Nanobody variants against the small subunit of nitrite reductase

The nanobody covers a patch of strands, bordered by a loop and part of a helix, on the small subunit of nitrite reductase [NAD(P)H] from Bacillota. This surface mixes aliphatic side chains with charged groups and exposed backbone. Every structure here is computed and every binding outcome is a prediction, with nothing measured.

Target sequence: MLTKIQVARLDEIDRLGARTVTIGDREVAIFRLSDGTVRALENRCPHKAGRLSEGMVCGAAVHCPLHDWKIDLNSGQVREPDHGQVTVYETEIDEKDGAIYISL

Starting nanobody: QVQLVESGGGLVQAGGSLRLSCGASGTTLVINVMGWYRQASGKQRELVASIAFFGKTEYADSVKGRFTISRDNAKNTVYLQMNSLKPEDTAVYYCKASVVRLDGNEDYWGQGTQVTVSS

The predicted pose of the binder on its target:
């Protein structure tokens, strides 16, 4: 059973922006998309460990800042022609107060 | 408002034991790391022991084998079992909690509890 943890509030993350949290030894990037929804991923690009939170969010993908690899924010899959996978964490938003929860 | 409440300090003879407790309240956010620091008179505050949310521990070399840190995540409480106490363990012991925040943790400190080890 995964543990659901409150990590932030929605209004603390700009649209098309990212923030990070560290829980134990895991650094998680939390992205807010243009439609206001959030995605949470391991904050490490498979190629040379670039911090995805520093990348550019475009649609439902983030561009790794080191070599512009595109990572799908829904699946964690690196898009062709590159390859790799980034861990995606389940998120929930409490619509009444905007609390963001991550399942780890 | 996050608050840390320490208990368990006091006066003890060398070779004795004490158990410190520190409970955290005032947050629904995860406390990533809880720990104990100490400051002897005229010295800088130093780490004694810490324990992360998933259980990874760290100890100062001077206390390894004598002190044991543990935590109860449900109660947001950290404990320090101090055995085989020596006069050089005399210090004010401070609880620290690093609460998970965006782009880093936010640190909170207790007010400290005096531990005095007499020979």
């Amino acid at each position: 059973m995964l543990t659901k943890i409150q990590v932030a509030r929605l209004d603390e993350i700009d649209r098309l922006g990212a923030r990070t949290v560290t829980i134990g030894d895991r650094e998680v990037a939390i992205f807010r998309l243009s439609d206001g929804t959030v995605r949470a991923l391991e904050n490490r690009c498979p190629h040379k460990a670039g911090r995805l939170s520093e990348g550019m969010v475009c649609g439902a993908a983030v561009h790794c800042p080191l070599h512009d690899w595109k990572i799908d924010l829904n699946s964690g899959q690196v898009r062709e022609p590159d390859h790799g996978q980034v861990t995606v964490y389940e998120t929930e938003i409490d619509e009444k107060d905007g609390a963001i929860y991550i399942s780890l | 408002q996050v608050q840390l409440v320490e208990s368990g300090g006091g006066l003890v003879q060398a070779g004795g034991s004490l158990r410190l407790s520190c409970g955290a309240s005032g947050t629904t956010l995860v406390i990533n790391v809880m720990g104990w620091y100490r400051q002897a008179s005229g010295k800088q505050r130093e780490l004694v022991a810490s324990i992360a949310f998933f259980g990874k521990t760290e100890y100062a070399d001077s206390v390894k084998g004598r002190f044991t840190i543990s935590r109860d995540n449900a109660k947001n409480t950290v404990y320090l079992q101090m055995n085989s106490l020596k006069p050089e363990d005399t210090a004010v012991y401070y609880c620290k909690a690093s609460v998970v925040r965006l782009d880093g943790n936010e640190d909170y400190w207790g007010q400290g509890t005096q531990v005095t080890v007499s020979s």

Numbering is sequential along each chain and follows no antibody scheme. At the start, CDR1 meets target I5 to V7 and T22 to G24, while CDR2 meets target I5, I23 and R26. CDR3 covers target A8, E12 and R19 to V21. All replacements are in the binder, and each variant is built on the parent sequence, the best design up to that point.

1. T28H and N32I replace a threonine hydrogen-bonded to target Q6 and an asparagine that touches target I23 and bonds to the T22 and G24 backbone. The modelled interface is likely far worse than that of the parent sequence. No reliable pose emerges. Isoleucine cannot make the asparagine's side-chain hydrogen bonds, which may contribute.

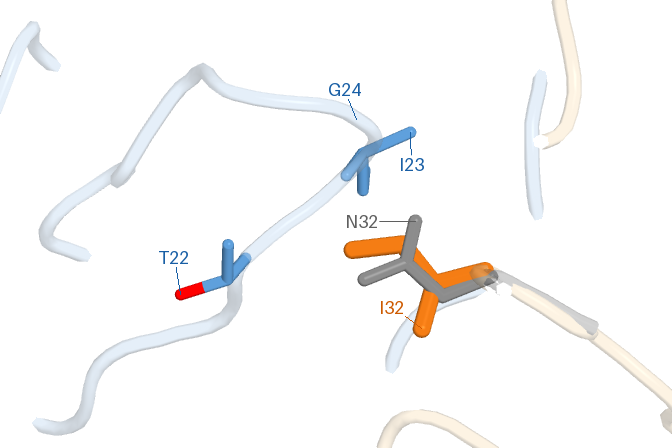
N32I laid onto the earlier pose by target T22, I23 and G24, with the old side chain gray, the new one orange and target residues blue. Only one of the repeated predictions is pictured each time, with dashes for its possible hydrogen bonds; the description keeps to bonds found in a majority of the models.

2. T28Q changes the partner of target Q6, and R101H changes an arginine that grazes target T20 and V21. The variant is predicted to bind much less strongly than the parent sequence. Its placement is uncertain, so contacts cannot explain the loss.

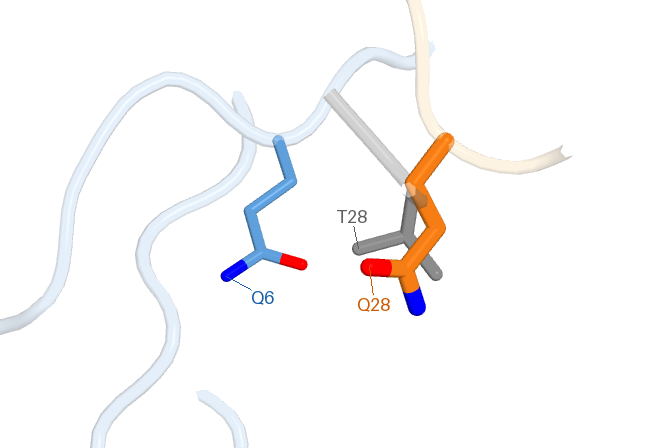
T28Q beside target Q6.

3. N32Y alters the residue facing target T22 to G24, and L102R replaces a leucine resting against target A8, E12 and R19. The expected result is far weaker binding. The complex has no dependable geometry. Tyrosine may crowd the backbone site, and arginine may be repelled by target R19.

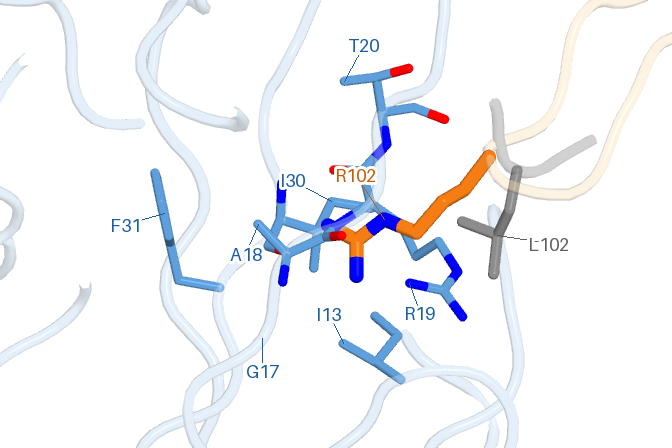
L102R laid onto the earlier pose, near target A18, R19 and T20.

4. F54D removes a ring lying against target I23 and R26, while L102Y enlarges the residue by target A8, E12 and R19. Relative to the parent sequence, the pair greatly weakens the predicted association. No trustworthy pose results. Lost nonpolar surface at 54 and excess bulk at 102 are both plausible causes.

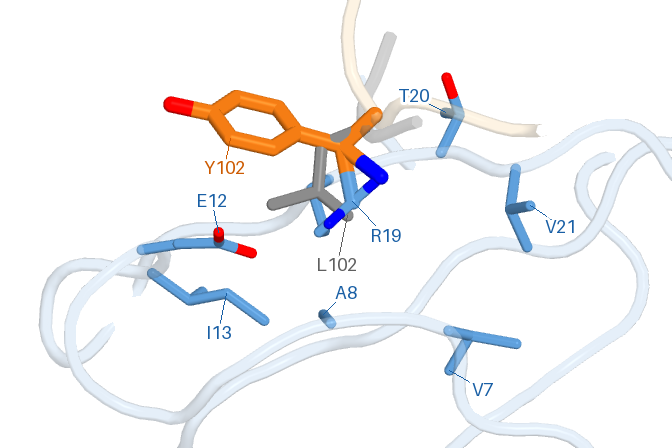
L102Y among target A8, E12, R19 and V21.

5. L102R again replaces the leucine by target A8, E12 and R19, now with N105S at a residue that skims target T22. By the model's reckoning, this is a far weaker binder, and its position is unresolved. A second loss with L102R casts suspicion on the arginine without isolating it.

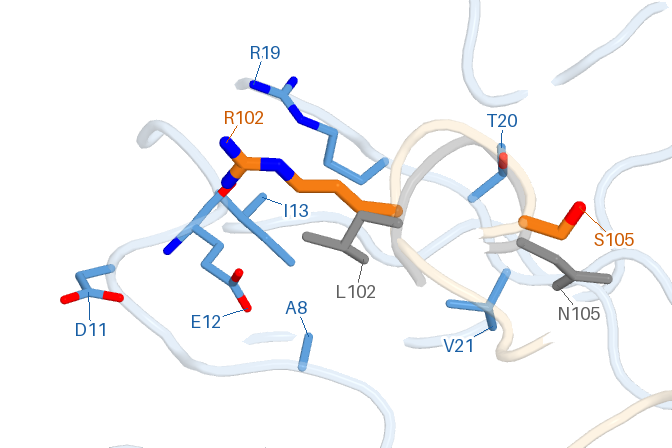
L102R and N105S laid onto the earlier pose, near target A8, E12 and R19.

6. T28R replaces the threonine bonded to target Q6, and R101H changes the marginal contact with target T20 and V21. The computed interface is likely much poorer than that of the parent sequence. No arrangement is firm enough to interpret. R101H is shared with variant 2, but so is a longer side chain at 28.

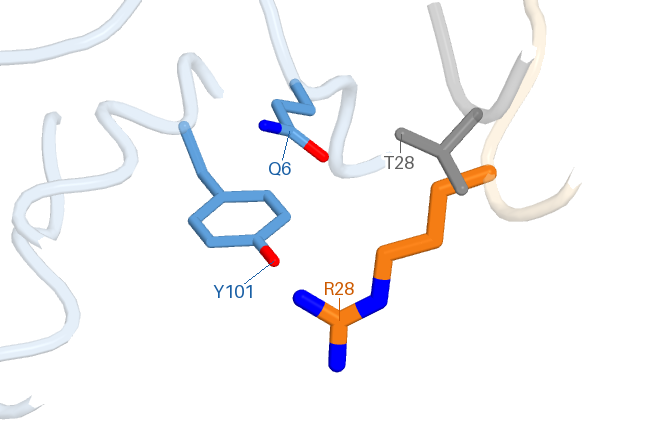
T28R laid onto the earlier pose, with target Q6 and target Y101.

7. L29Y replaces a leucine against target Q6 and V7, and N32H replaces the asparagine bonded to the target T22 and G24 backbone. This variant is expected to bind far less strongly than the parent sequence. It cannot be placed with confidence. Two new rings may be more than CDR1 can fit against this surface.

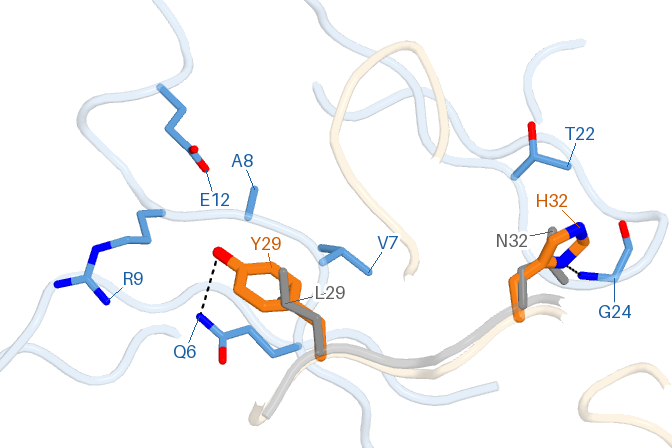
L29Y and N32H with target Q6, V7, T22 and G24.

8. N32D puts a charge on the residue facing target T22 to G24, and A52N replaces an alanine with no lasting target contact. What the pair produces is tighter predicted binding, and the variant becomes the parent sequence. D32 keeps the contact with target I23 and the G24 backbone bond, but loses the bond to T22. Binder N52 brushes target G24, and binder F54 now settles against it too. Aspartate preserves asparagine's shape and can accept a hydrogen bond from a backbone amide, so the gain may reflect a closer fit around this loop. Neither replacement can be credited alone.

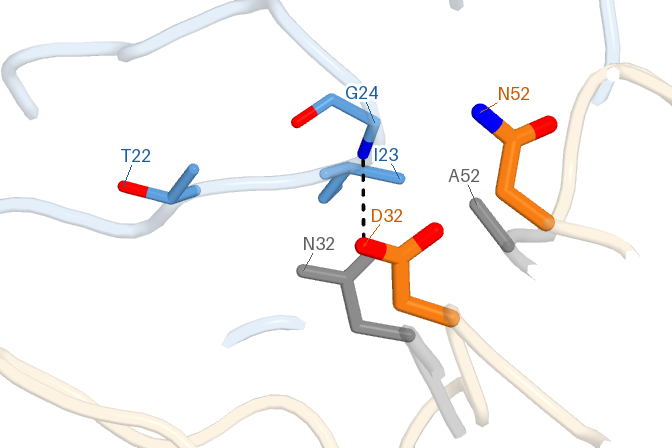
N32D and A52N by target T22, I23 and G24.

9. N52H changes the light contact with target G24. D103N neutralizes an aspartate that lies against target R19, forms a salt bridge with it and hydrogen-bonds to target T20. Together they sharply weaken the modelled association. H52 still grazes G24, but binder F54 leaves it. N103 keeps the T20 bonds and loses R19, suggesting that an acidic group helps hold this residue against the arginine.

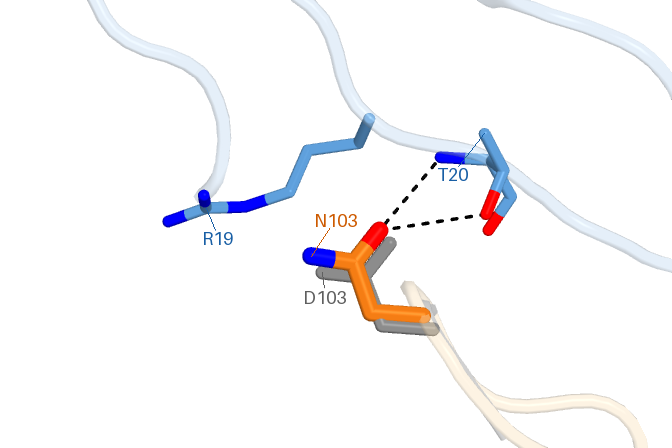
D103N with target R19 and T20.

10. D32S shortens the residue at target I23 and G24, and D103Y replaces the acid engaging target R19 and T20. The model makes this a much weaker binder than the parent sequence. It finds no convincing pose. Both ends of the interface lose a carboxylate, and either loss could matter.

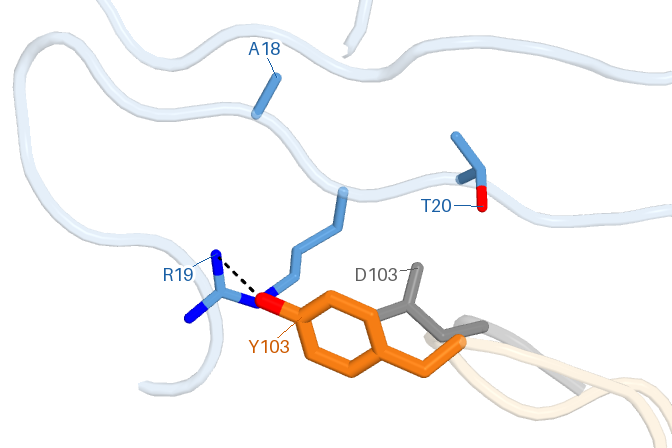
D103Y beside target A18, R19 and T20.

11. D32L replaces the aspartate at target I23 and G24, while F53Y adds a hydroxyl to the ring over target T3, I5 and I23. The predicted interface is likely far worse. L32 retains I23 without the backbone bond, and Y53 retains only I5. Binder F54 trades target G24 and R26 for T3, and binder T28 loses its bond to target Q6. Both binder loops appear to shift their grip.

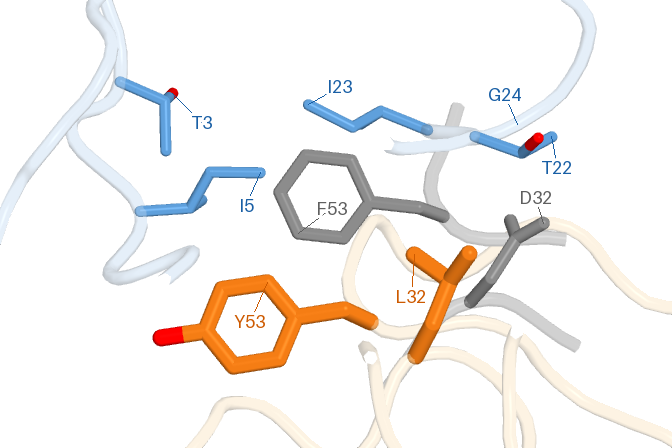
D32L and F53Y with target T3, I5, I23 and G24.

12. T28D changes the partner of target Q6, and N52A restores alanine at the residue skimming target G24. The variant is predicted to bind less strongly than the parent sequence. D28 only grazes Q6, and A52 makes no lasting contact. Binder F53 loses target I23 and binder F54 loses G24, consistent with N52 helping to seat the neighbouring rings.

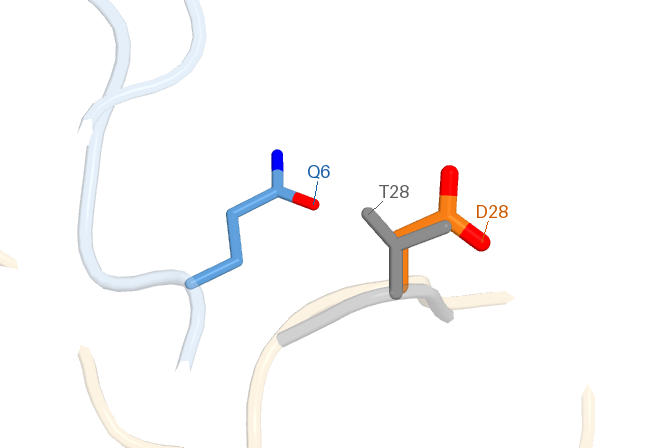
T28D next to target Q6.

13. V30I enlarges a valine against target I5, and D103L replaces the acid at target R19 and T20. The computed result is much weaker binding. Binder I30 still meets I5, but binder F53 no longer does, and L103 has no stable hold on the target. Losing the polar anchor probably matters, although the larger residue at 30 may also displace F53.

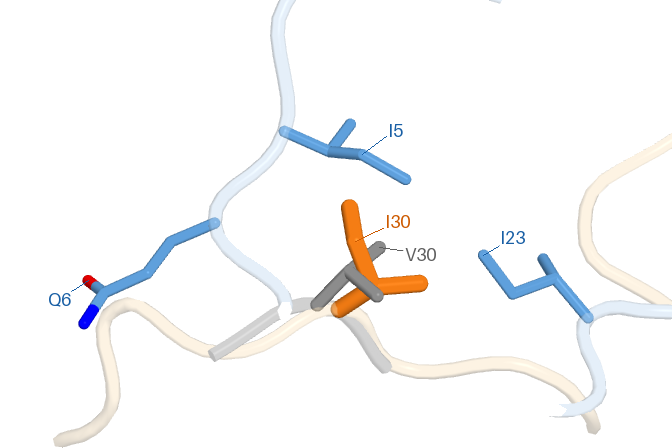
V30I with target I5, Q6 and I23.

14. F53L removes the ring over target T3, I5 and I23, and R101I changes the residue that brushes target T20 and V21. Relative to the parent sequence, the predicted association weakens. I101 remains peripheral, while L53 scarcely reaches I23. Binder L29 loses target V7, and binder F54 loses target R26. Leucine seems too small to span the patch that phenylalanine covers.

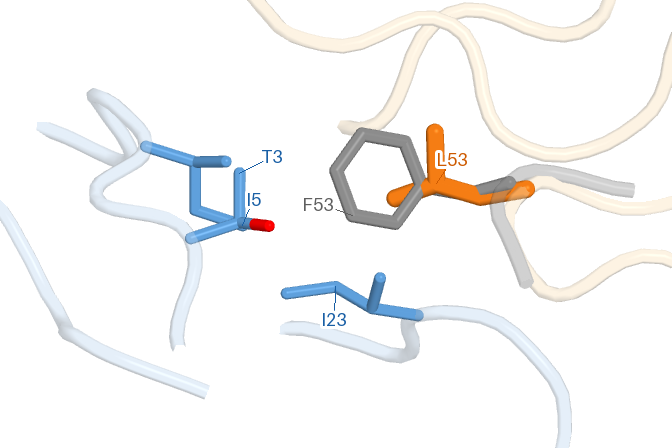
F53L by target T3, I5 and I23.

15. F54E replaces the ring against target I23, G24 and R26, and L102R replaces the leucine at target A8, E12 and R19. By the model's estimate, the variant is a far weaker binder. Its pose is unreliable. As in earlier variants at these positions, charge may be a poor substitute for nonpolar contact.

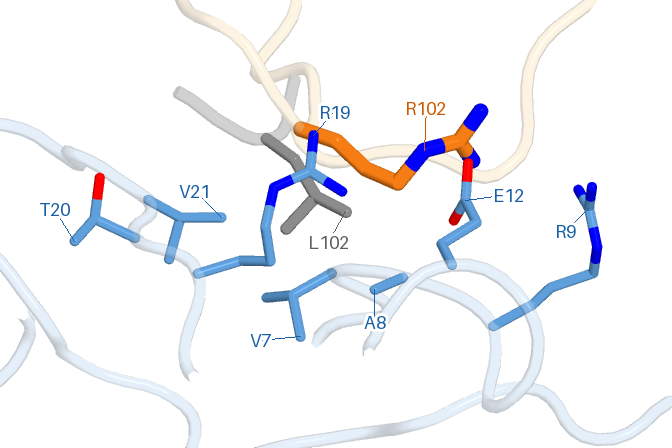
L102R laid onto the earlier pose, near target A8, R9, E12 and R19.

16. T28V removes the hydroxyl from the partner of target Q6, and D103E lengthens the acid at target R19 and T20. The modelled interface is likely better, and this variant becomes the parent sequence. V28 makes no steady contact, and binder L29 releases target Q6 and V7. E103 keeps the T20 bonds and lies against R19, though without the salt bridge. Binder N105 gains a hydrogen bond to the target T22 backbone. The longer acid may let CDR3 sit better along this strand, but its effect is not separated from that of T28V.

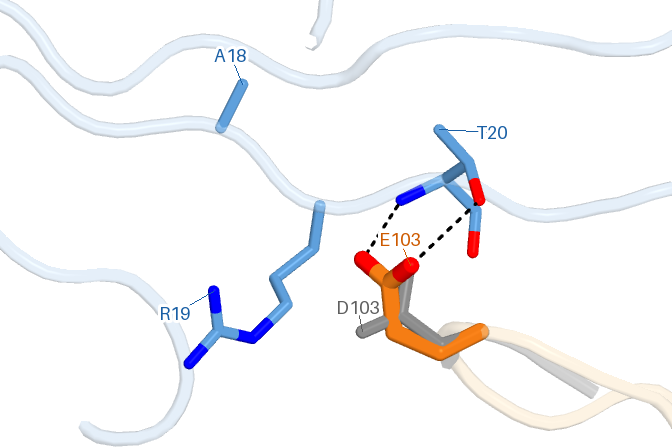
D103E with target A18, R19 and T20.

17. D32T changes the residue at target I23 and G24, and E103G removes the side chain at target R19 and T20. The variant is expected to bind much less strongly than the parent sequence. T32 preserves the aspartate's contacts, whereas G103 keeps only the main-chain bond to T20. New contacts from binder N52 to target G24 and binder L102 to target V21 do not compensate. The missing glutamate side chain looks the likelier cause.

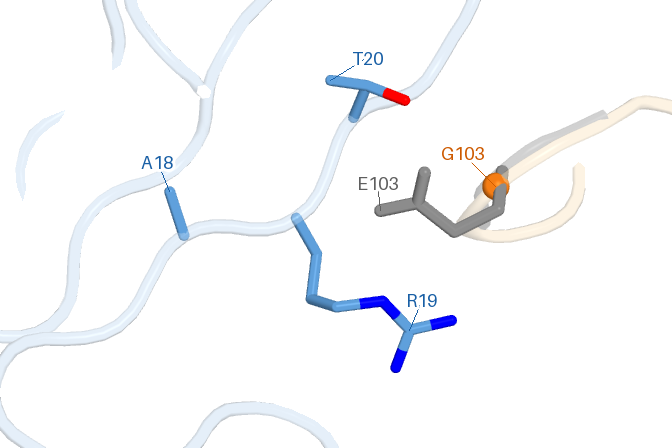
E103G beside target A18, R19 and T20.

18. R101Y changes the slight contact with target T20 and V21, and L102G strips away the side chain against target A8, E12 and R19. The pair produces far weaker predicted binding, with no well-defined pose. Glycine may both leave a gap at the interface and loosen CDR3.

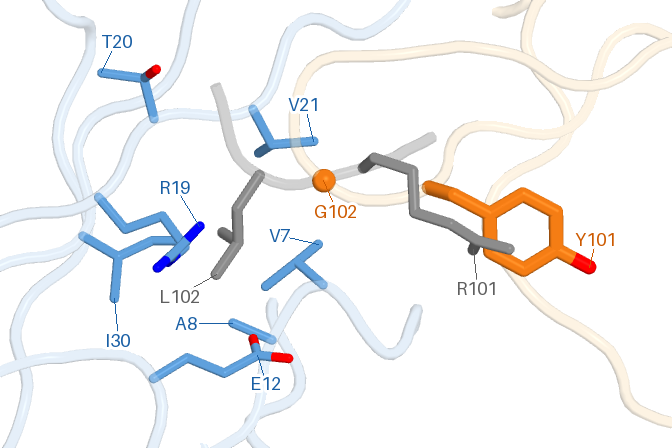
L102G and R101Y with target A8, E12, R19, T20 and V21.

19. V100L enlarges a valine against target V21 and I23, and E103D shortens the acid at target R19 and T20. Relative to the parent sequence, they weaken the computed association. L100 exchanges I23 for target V7, and binder L29 regains target Q6. D103 keeps the T20 bonds and restores the salt bridge to R19. That bridge appears insufficient to offset a poorer fit at one or both positions.

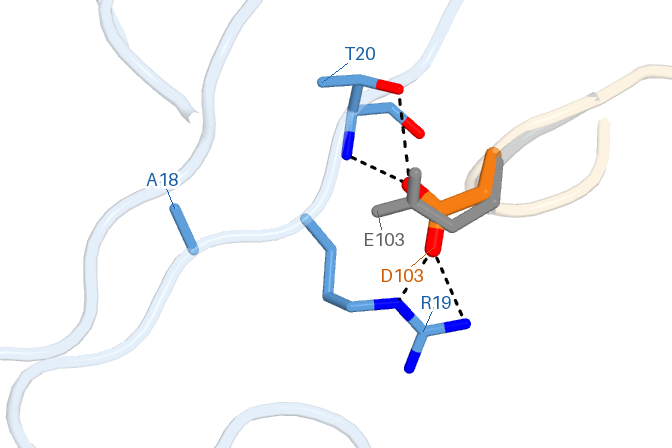
E103D by target A18, R19 and T20.

The best design overall is variant 16, which carries T28V, N32D, A52N and D103E. Its interface is modelled with confidence, and it is predicted to bind far better than the starting nanobody.

Final sequence: QVQLVESGGGLVQAGGSLRLSCGASGTVLVIDVMGWYRQASGKQRELVASINFFGKTEYADSVKGRFTISRDNAKNTVYLQMNSLKPEDTAVYYCKASVVRLEGNEDYWGQGTQVTVSS

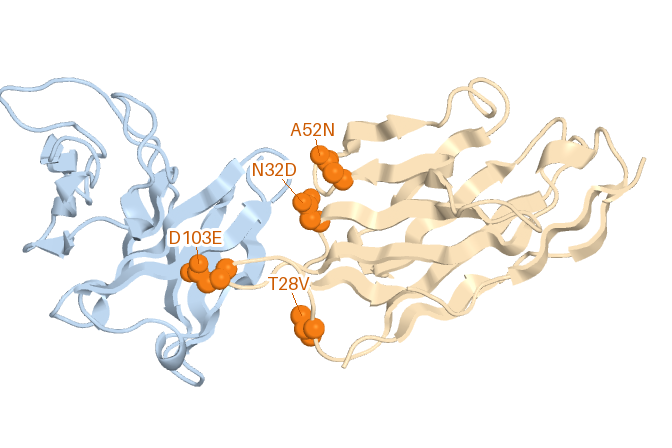
The final complex, with the target pale blue, the binder pale orange and the side chains that differ from the start as orange spheres.

Because the replacements come in pairs, preferences at single positions are inferences. The predictions favor a binder that combines nonpolar cover with hydrogen bonds along the target backbone from T20 to G24. Binder F53 and F54 spread their rings over target T3, I5, I23, G24, R26 and L104. Compact valines at binder 30 and 100 cover target I5, V21 and I23, and leucine at 102 fits against target A8, E12 and R19.

For the polar contacts, the predictions favor aspartate at binder 32 and asparagine at 52, both near target G24, with binder N105 reaching the target T22 backbone. Position 103 suits an acid, glutamate in the best design, that bonds to target T20 and lies against R19. Neither a salt bridge there nor a bond to target Q6 appears essential. The predictions count against variants with bulky or nonpolar residues at 32, neutral residues at 103, leucine or tyrosine at 53, acids at 54, and arginine, tyrosine or glycine at 102.